Student: The target is a bacterial protein containing a ribosome maturation factor RimP N-terminal domain, and the binder is a nanobody.

Target sequence: MRINFKQKELIDELINTLIKKFPEVEFIDITESPEDSESLWINVTAPNDEDKEIELRAFASDKTTDILTDYGYHILVMPTRMRIPNCLLFGE

Starting nanobody: QLQLVESGGGLVQAGGSMRLSCAASRNIRFLVMGWHRQAPGKQRELVAKIEDDDTDYADSVKGRFTISRDNTKNTVYLQMNSLKVEDTAVYYCAAGLFSGRPRYWGQGTQVTVSS

Co-folded model of the target and the binder:
Amino acid sequence: MRINFKQKELIDELINTLIKKFPEVEFIDITESPEDSESLWINVTAPNDEDKEIELRAFASDKTTDILTDYGYHILVMPTRMRIPNCLLFGE
Amino acid sequence: QLQLVESGGGLVQAGGSMRLSCAASRNIRFLVMGWHRQAPGKQRELVAKIEDDDTDYADSVKGRFTISRDNTKNTVYLQMNSLKVEDTAVYYCAAGLFSGRPRYWGQGTQVTVSS
Repeated sequence: MRINFKQKELIDELINTLIKKFPEVEFIDITESPEDSESLWINVTAPNDEDKEIELRAFASDKTTDILTDYGYHILVMPTRMRIPNCLLFGE
Repeated sequence: QLQLVESGGGLVQAGGSMRLSCAASRNIRFLVMGWHRQAPGKQRELVAKIEDDDTDYADSVKGRFTISRDNTKNTVYLQMNSLKVEDTAVYYCAAGLFSGRPRYWGQGTQVTVSS
């Protein structure tokens, strides 16, 4: 699918707003949903703190719901936990 | 996180051609990709960028350079023809979102054009 100019503006604003509120979050990439090619996934790193991840998911959902309501665009923020292999952790 | 690795640089005679490649570690389909260059003692400058199928070039390279990409390989190319000594620089691959400065940079590859 191709992203139009308004979608690009909204995605830029979404990512910038999200990183300002959650500065530990890093942008990874943008992909199409594997289940729905009309939906875009904004892939980001998840906060380490579970309560912060819950806050992130709630904040992002509120913003992406507004985008869906106001413009009809299906955009999701997808947090991913950065894995640390158990063999690299001390004190196991 | 997105890593960019350039290849294809080297020594070439003026009037010659060279093709640079930039391999990305993540999906670049929806990103703005570009090539920048920095000559000794000068500031880094935009050479070419590509967003979807739309391309844009610095005036100094229009008609001589072509940016392209293969999203299935997560790779960006810069075809450089009719090379001039003034094109001598370190060339950097860059990636970013739709506005603002690039967020990710490669390590650079040296292009040297001899007369």

How does the starting design sit?

Tutor: Everything we say about structures and binding comes from computed predictions, not measurements. Numbering runs sequentially along each chain, without an antibody scheme.

In the binder's first loop, CDR1, R26 and N27 lie along the target strand from I28 to T31, while F30 sits among target M1, I3, I30, T31, E32 and L40. In CDR2, E51, D52 and D53 form salt bridges with target K8 or R2. In CDR3, L97, F98, S99 and R103 follow the target helix from K8 to N16, and Y104 meets target F27. This is our baseline until a change improves on it.

Student: What does the first round, R103S, do?

Tutor: Binder R103 hydrogen-bonds to target N16. The change comes out about level, so the baseline stays. Serine makes no lasting contact, and binder D52 loses its salt bridge to target R2, suggesting that neither link contributes much.

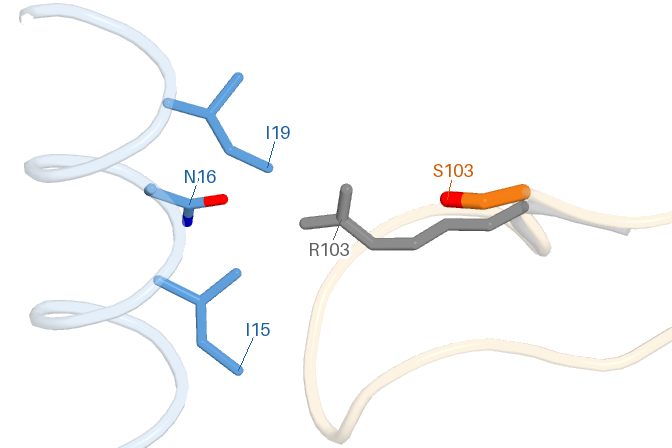
R103S near target I15, N16 and I19, with the old side chain gray, the new one orange and target residues blue. In every panel, a dashed line is a polar contact in that particular model; a bond that most other predictions lack is treated as absent in the text.

Student: And R103I, replacing the same partner of target N16?

Tutor: That is disfavored by the calculation. Isoleucine only grazes target F27, and binder N27, D52 and Y104 lose contacts with target D29, R2 and F27, respectively. Since serine is tolerated, the branched hydrophobic side chain is a likelier cause than the missing arginine.

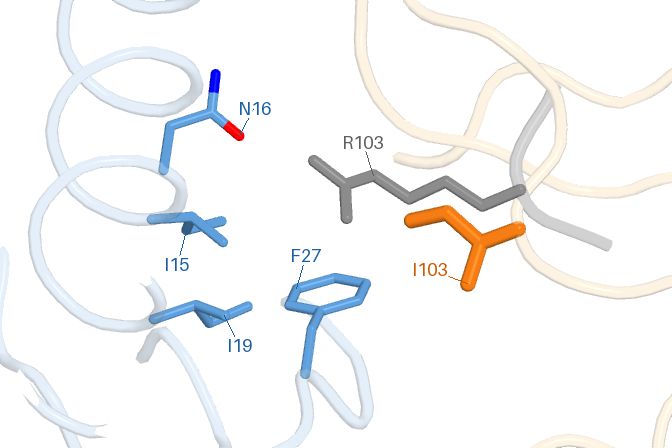
R103I beside target I15, N16, I19 and F27.

Student: F30Y adds a hydroxyl to the ring lying among target I3, I30, E32 and L40. How does it fare?

Tutor: It comes out ahead in the prediction and joins the baseline. Tyrosine keeps most of the ring's contacts and adds hydrogen bonds to target E32 and the M1 backbone, although binder R29 eases away from M1. The hydroxyl probably satisfies polar groups at the rim of a hydrophobic pocket.

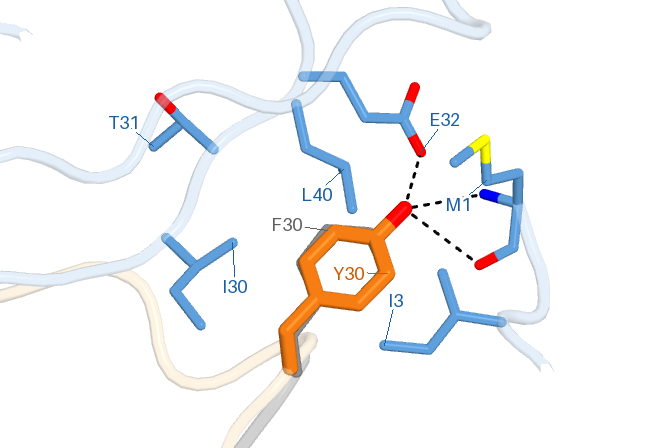
F30Y among target M1, I3, I30, T31, E32 and L40.

Student: What about its neighbor, with R29F?

Tutor: Binder R29 now only brushes target M1 and R2. The change is computed to be unfavorable. Phenylalanine rests against target M1, but binder N27 loses a backbone hydrogen bond to target D29, which may outweigh the new contact.

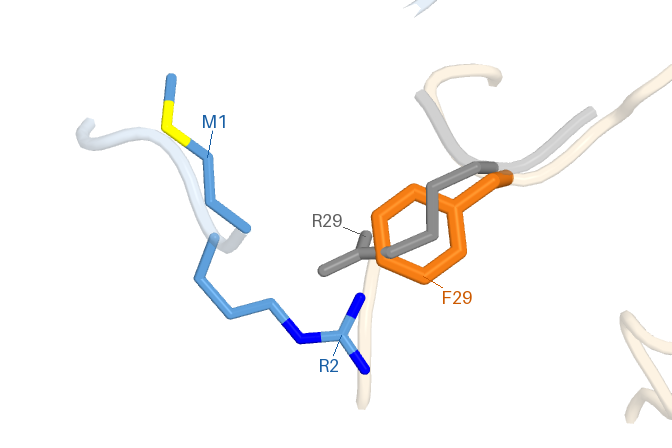
R29F next to target M1 and R2.

Student: Suppose Y30I replaces the tyrosine bonded to target M1 and E32.

Tutor: It comes out far behind, and the binder can no longer be placed reliably. There are no new contacts to interpret, but isoleucine presumably lacks the shape and reach for this pocket.

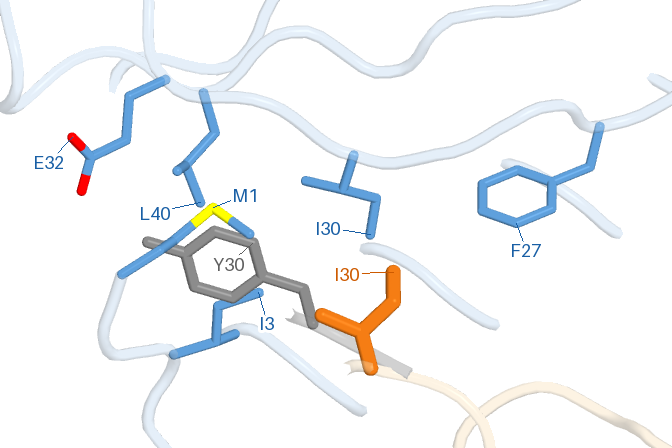
Y30I with target M1, I3, F27, I30, E32 and L40.

Student: What happens with G100S in CDR3?

Tutor: Binder G100 has no consistent target contact. The calculation disfavors serine, which just skims target D12 and N16. The contacts don't explain this; perhaps the loop needs glycine's backbone freedom.

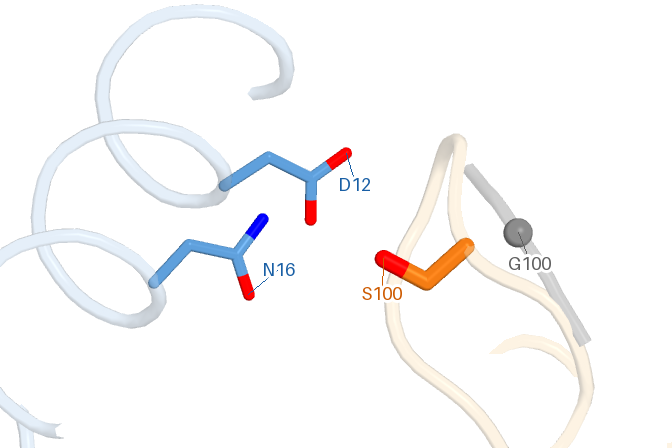
G100S near target D12 and N16.

Student: And N27L, back in CDR1?

Tutor: Binder N27 lies against target D29 and T31, with a backbone hydrogen bond to D29. Leucine comes out behind. It keeps only the T31 contact, so this strand edge seems to suit a small polar residue.

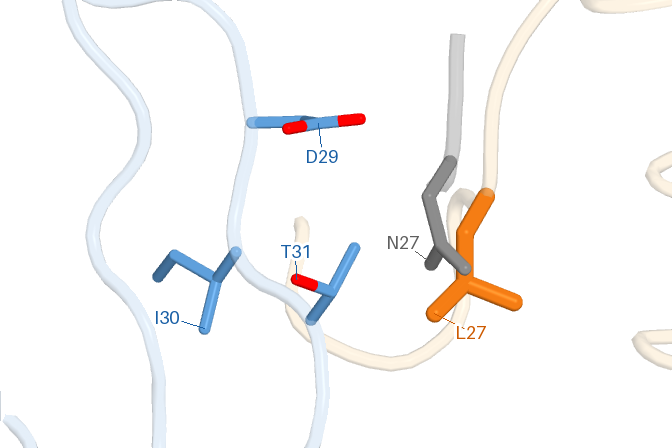
N27L along target D29, I30 and T31.

Student: How does F98N compare?

Tutor: Binder F98 nestles among target I3, K8, I11, D12 and I30, and its backbone bonds to D12. The change is strongly disfavored. Asparagine hydrogen-bonds to target D12 but gives up the ring's contacts. Binder L97 and R103 also gain contacts with D12, while binder S99 and Y104 lose their hydrogen bonds to the target. Polar links apparently cannot replace the hydrophobic packing.

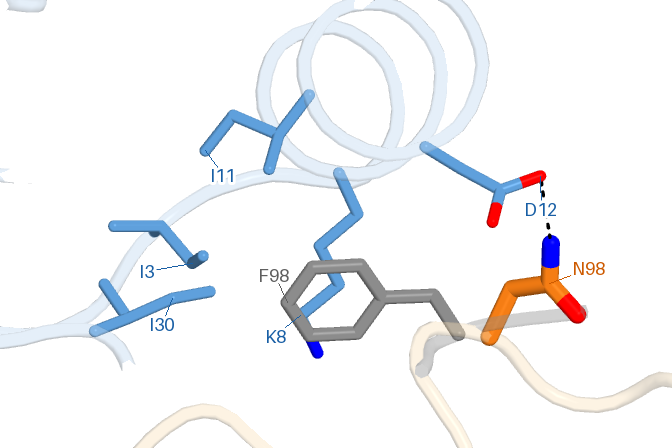
F98N among target I3, K8, I11, D12 and I30.

Student: What does the round with R26Y show?

Tutor: Binder R26 leans on target I28 and D29. Tyrosine is favored by the calculation and is carried forward with F30Y. It keeps those contacts, reaches target R83 and P85, and hydrogen-bonds to the R83 backbone. Binder S25 gains a backbone bond with target N86, though binder Y104 loses its bond to target F27. Aromatic rings sit well against proline, which may help engage this target loop.

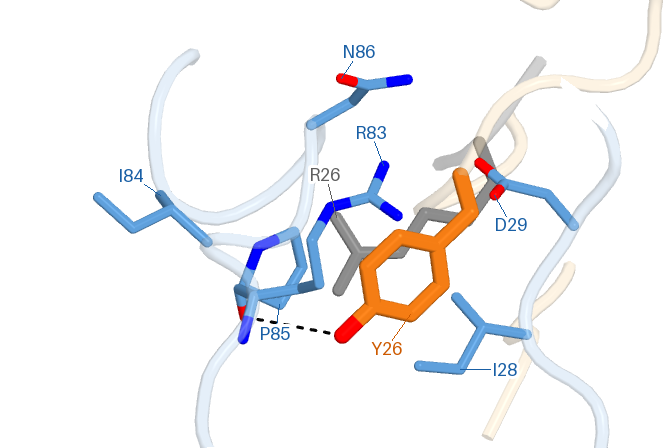
R26Y with target I28, D29 and R83 through N86.

Student: Y30H puts a different ring in the pocket by target E32 and L40. What follows?

Tutor: It is computed to be very unfavorable. Histidine still bonds to target E32, but loses L40 and the bond to the M1 backbone. The binder shifts, gaining salt bridges elsewhere while losing bonds to target R83 and N86. A smaller, more polar ring probably fills the pocket poorly.

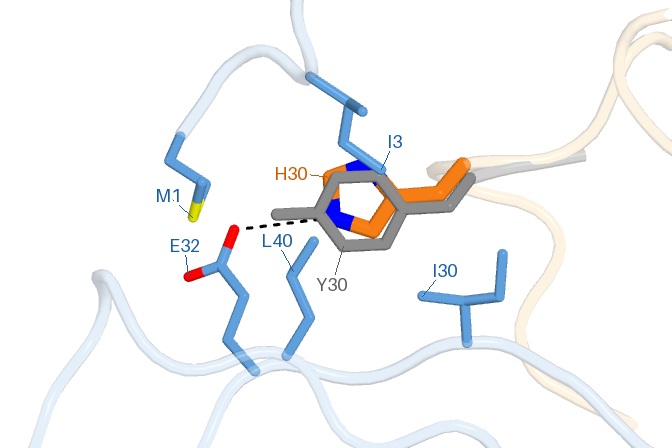
Y30H among target M1, I3, I30, E32 and L40.

Student: And Y104I, where the binder's ring rests on target F27?

Tutor: That comes out behind the baseline. Isoleucine makes no sustained contact, and binder S25 and Y26 lose their bonds to target N86 and R83. The ring may help hold the whole binder at a suitable angle.

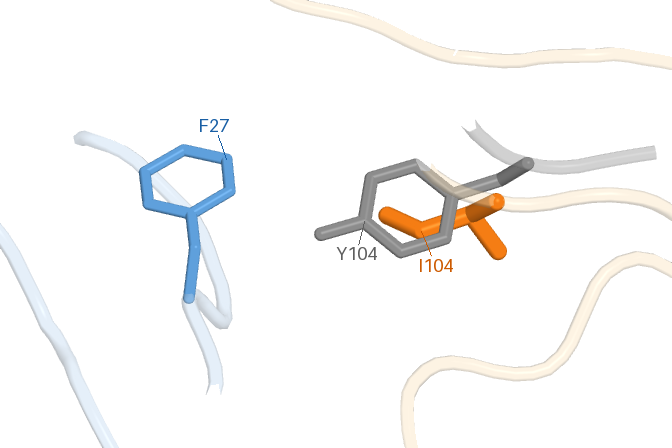
Y104I beside target F27.

Student: What about S99L?

Tutor: Binder S99 hydrogen-bonds to target D12 through both side chain and backbone. The change is computed to be favorable and enters the baseline. Leucine keeps the backbone bond and lies against target F5, E9 and D12. Binder L97 also meets D12, and binder Q3 and S25 reach target F90. Covering more of the helix seems worth more than serine's side-chain bond.

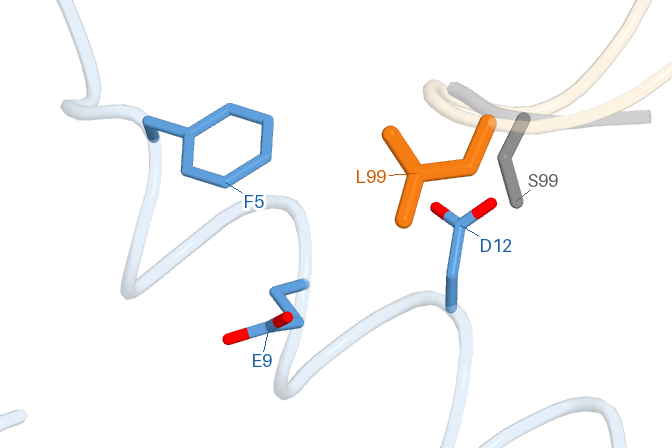
S99L against target F5, E9 and D12.

Student: F98W enlarges the ring touching target I3, K8, I11 and D12. How does that go?

Tutor: It is disfavored. Tryptophan occupies much the same site and reaches target I30, but binder L99 loses target F5. The extra bulk may displace its neighbor.

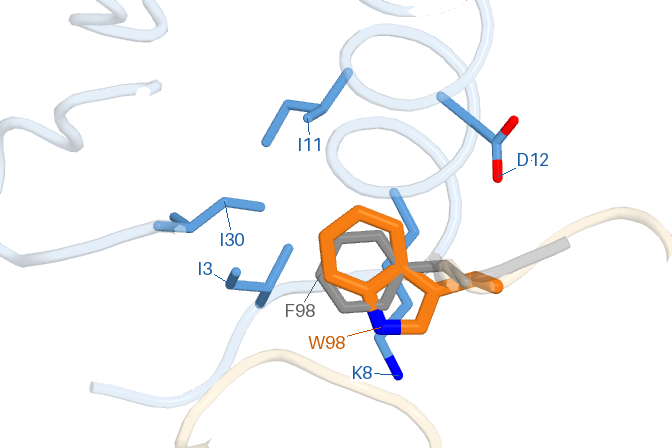
F98W among target I3, K8, I11, D12 and I30.

Student: What does Y30I do on this baseline, where the tyrosine still bonds to target M1 and E32?

Tutor: Again it falls far behind in the prediction, with no dependable placement of the binder. The gains at binder positions 26 and 99 evidently cannot make up for this ring.

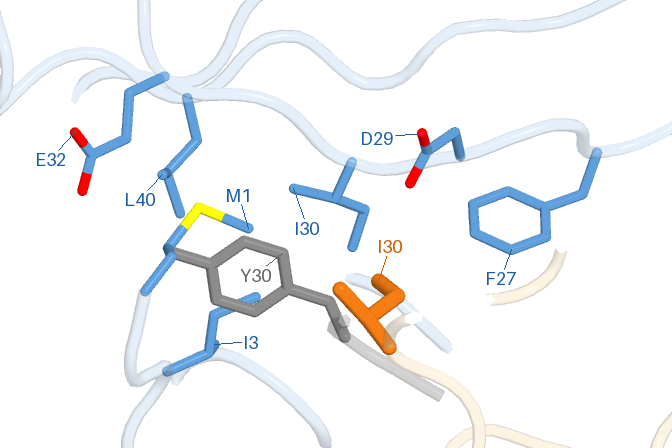
Y30I with target M1, I3, F27, D29, I30, E32 and L40.

Student: And F98L, in the site lined by target I3 and I11?

Tutor: The calculation disfavors it heavily. Leucine touches target F5, K8, E9 and D12, leaving I3 and I11. Binder L97 picks up target K8 and I11, and the framework loses target F90 while gaining E26. Hydrophobicity alone seems insufficient without phenylalanine's size and flat shape.

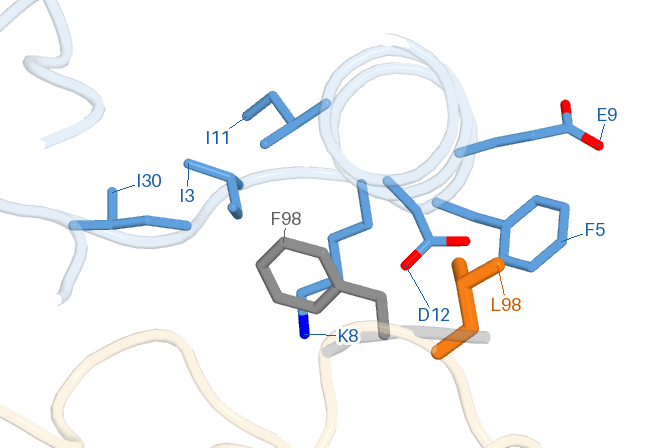
F98L with target I3, F5, K8, E9, I11, D12 and I30.

Student: Y26R restores the starting residue. What is the result?

Tutor: Binder Y26 spans target I28, D29, R83 and P85, with hydrogen bonds to R83 and N86. The reversal comes out behind. Arginine retains only I28 and D29, and framework contacts with target N86 and F90 are lost, supporting the idea that tyrosine recruits that loop.

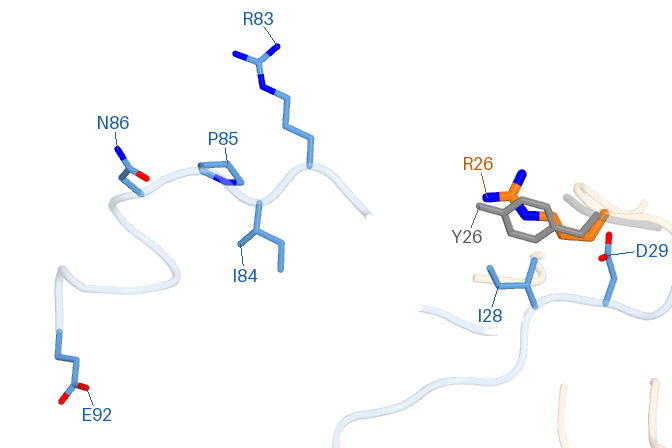
Y26R with target I28, D29, R83 through N86, and E92.

Student: What about D54M in CDR2?

Tutor: In this baseline, binder D54 forms a salt bridge with target R2. The prediction is essentially unchanged, so aspartate stays. Methionine finds no stable partner, and binder Q3, V5 and S25 lose target F90. Both the bridge and those contacts appear dispensable.

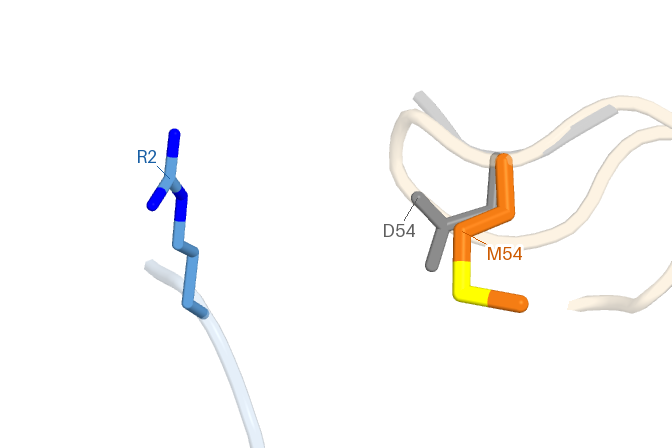
D54M near target R2.

Student: Y30R puts a positive charge where tyrosine bonds to target E32. How does it compare?

Tutor: It is computed to be far less favorable. Arginine forms a salt bridge with target E32 and bonds to the M1 backbone, but loses I3 and L40. The binder shifts, giving up contacts with target N86 and F90. Charge pairing probably cannot substitute for filling the hydrophobic pocket.

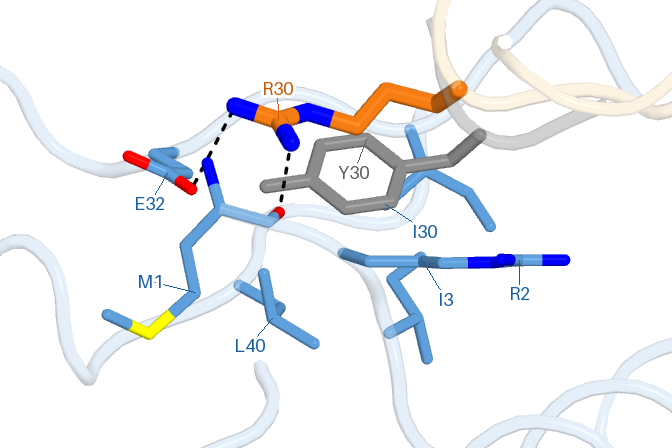
Y30R among target M1, R2, I3, I30, E32 and L40.

Student: And D54Y, at the salt bridge to target R2?

Tutor: It is neither favored nor disfavored, and the baseline stands. Like methionine, tyrosine has no persistent target contact, so this position seems to matter little.

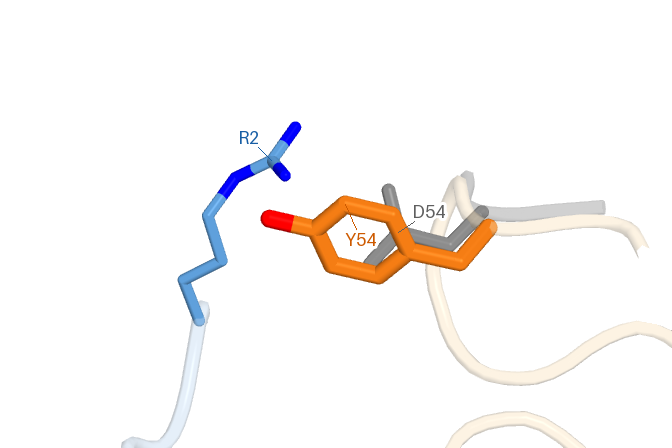
D54Y near target R2.

Student: Which design is best overall?

Tutor: The one carrying R26Y, F30Y and S99L. It comes out far ahead of the start, with a confidently predicted interface.

Final sequence: QLQLVESGGGLVQAGGSMRLSCAASYNIRYLVMGWHRQAPGKQRELVAKIEDDDTDYADSVKGRFTISRDNTKNTVYLQMNSLKVEDTAVYYCAAGLFLGRPRYWGQGTQVTVSS

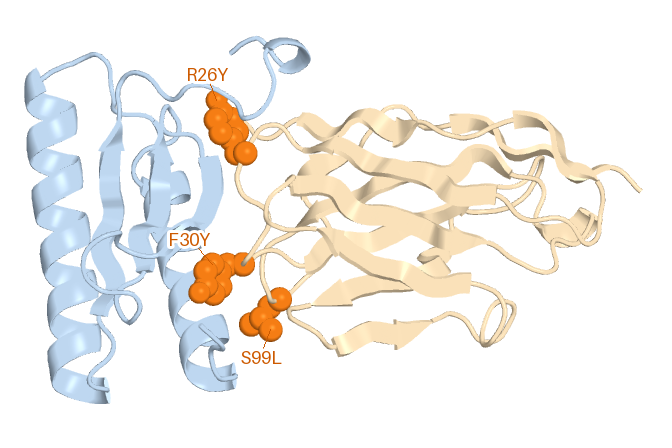
The final complex, with the target pale blue, the binder pale orange and side chains that differ from the start as orange spheres.

Student: So what does this target want from a binder?

Tutor: Above all, the predictions favor two well-fitted aromatic anchors. At binder position 30 they prefer tyrosine, with its ring against target I3, I30 and L40 and hydrogen bonds to E32 and the M1 backbone. At binder position 98 they prefer phenylalanine, against target I3, K8 and I11.

Around those anchors, they favor binder Y26 reaching the target loop at R83 and P85, and binder L99 covering target F5 and E9 while its backbone bonds to D12. They also favor keeping binder N27, R29, G100 and Y104, though each is compared with only one alternative.

They disfavor isoleucine, histidine or arginine at binder position 30, a smaller or larger side chain at 98, and isoleucine at 103. Binder D54's salt bridge and R103's hydrogen bond can each go at little computed cost, but in these predictions no new polar contact compensates for losing an anchor ring.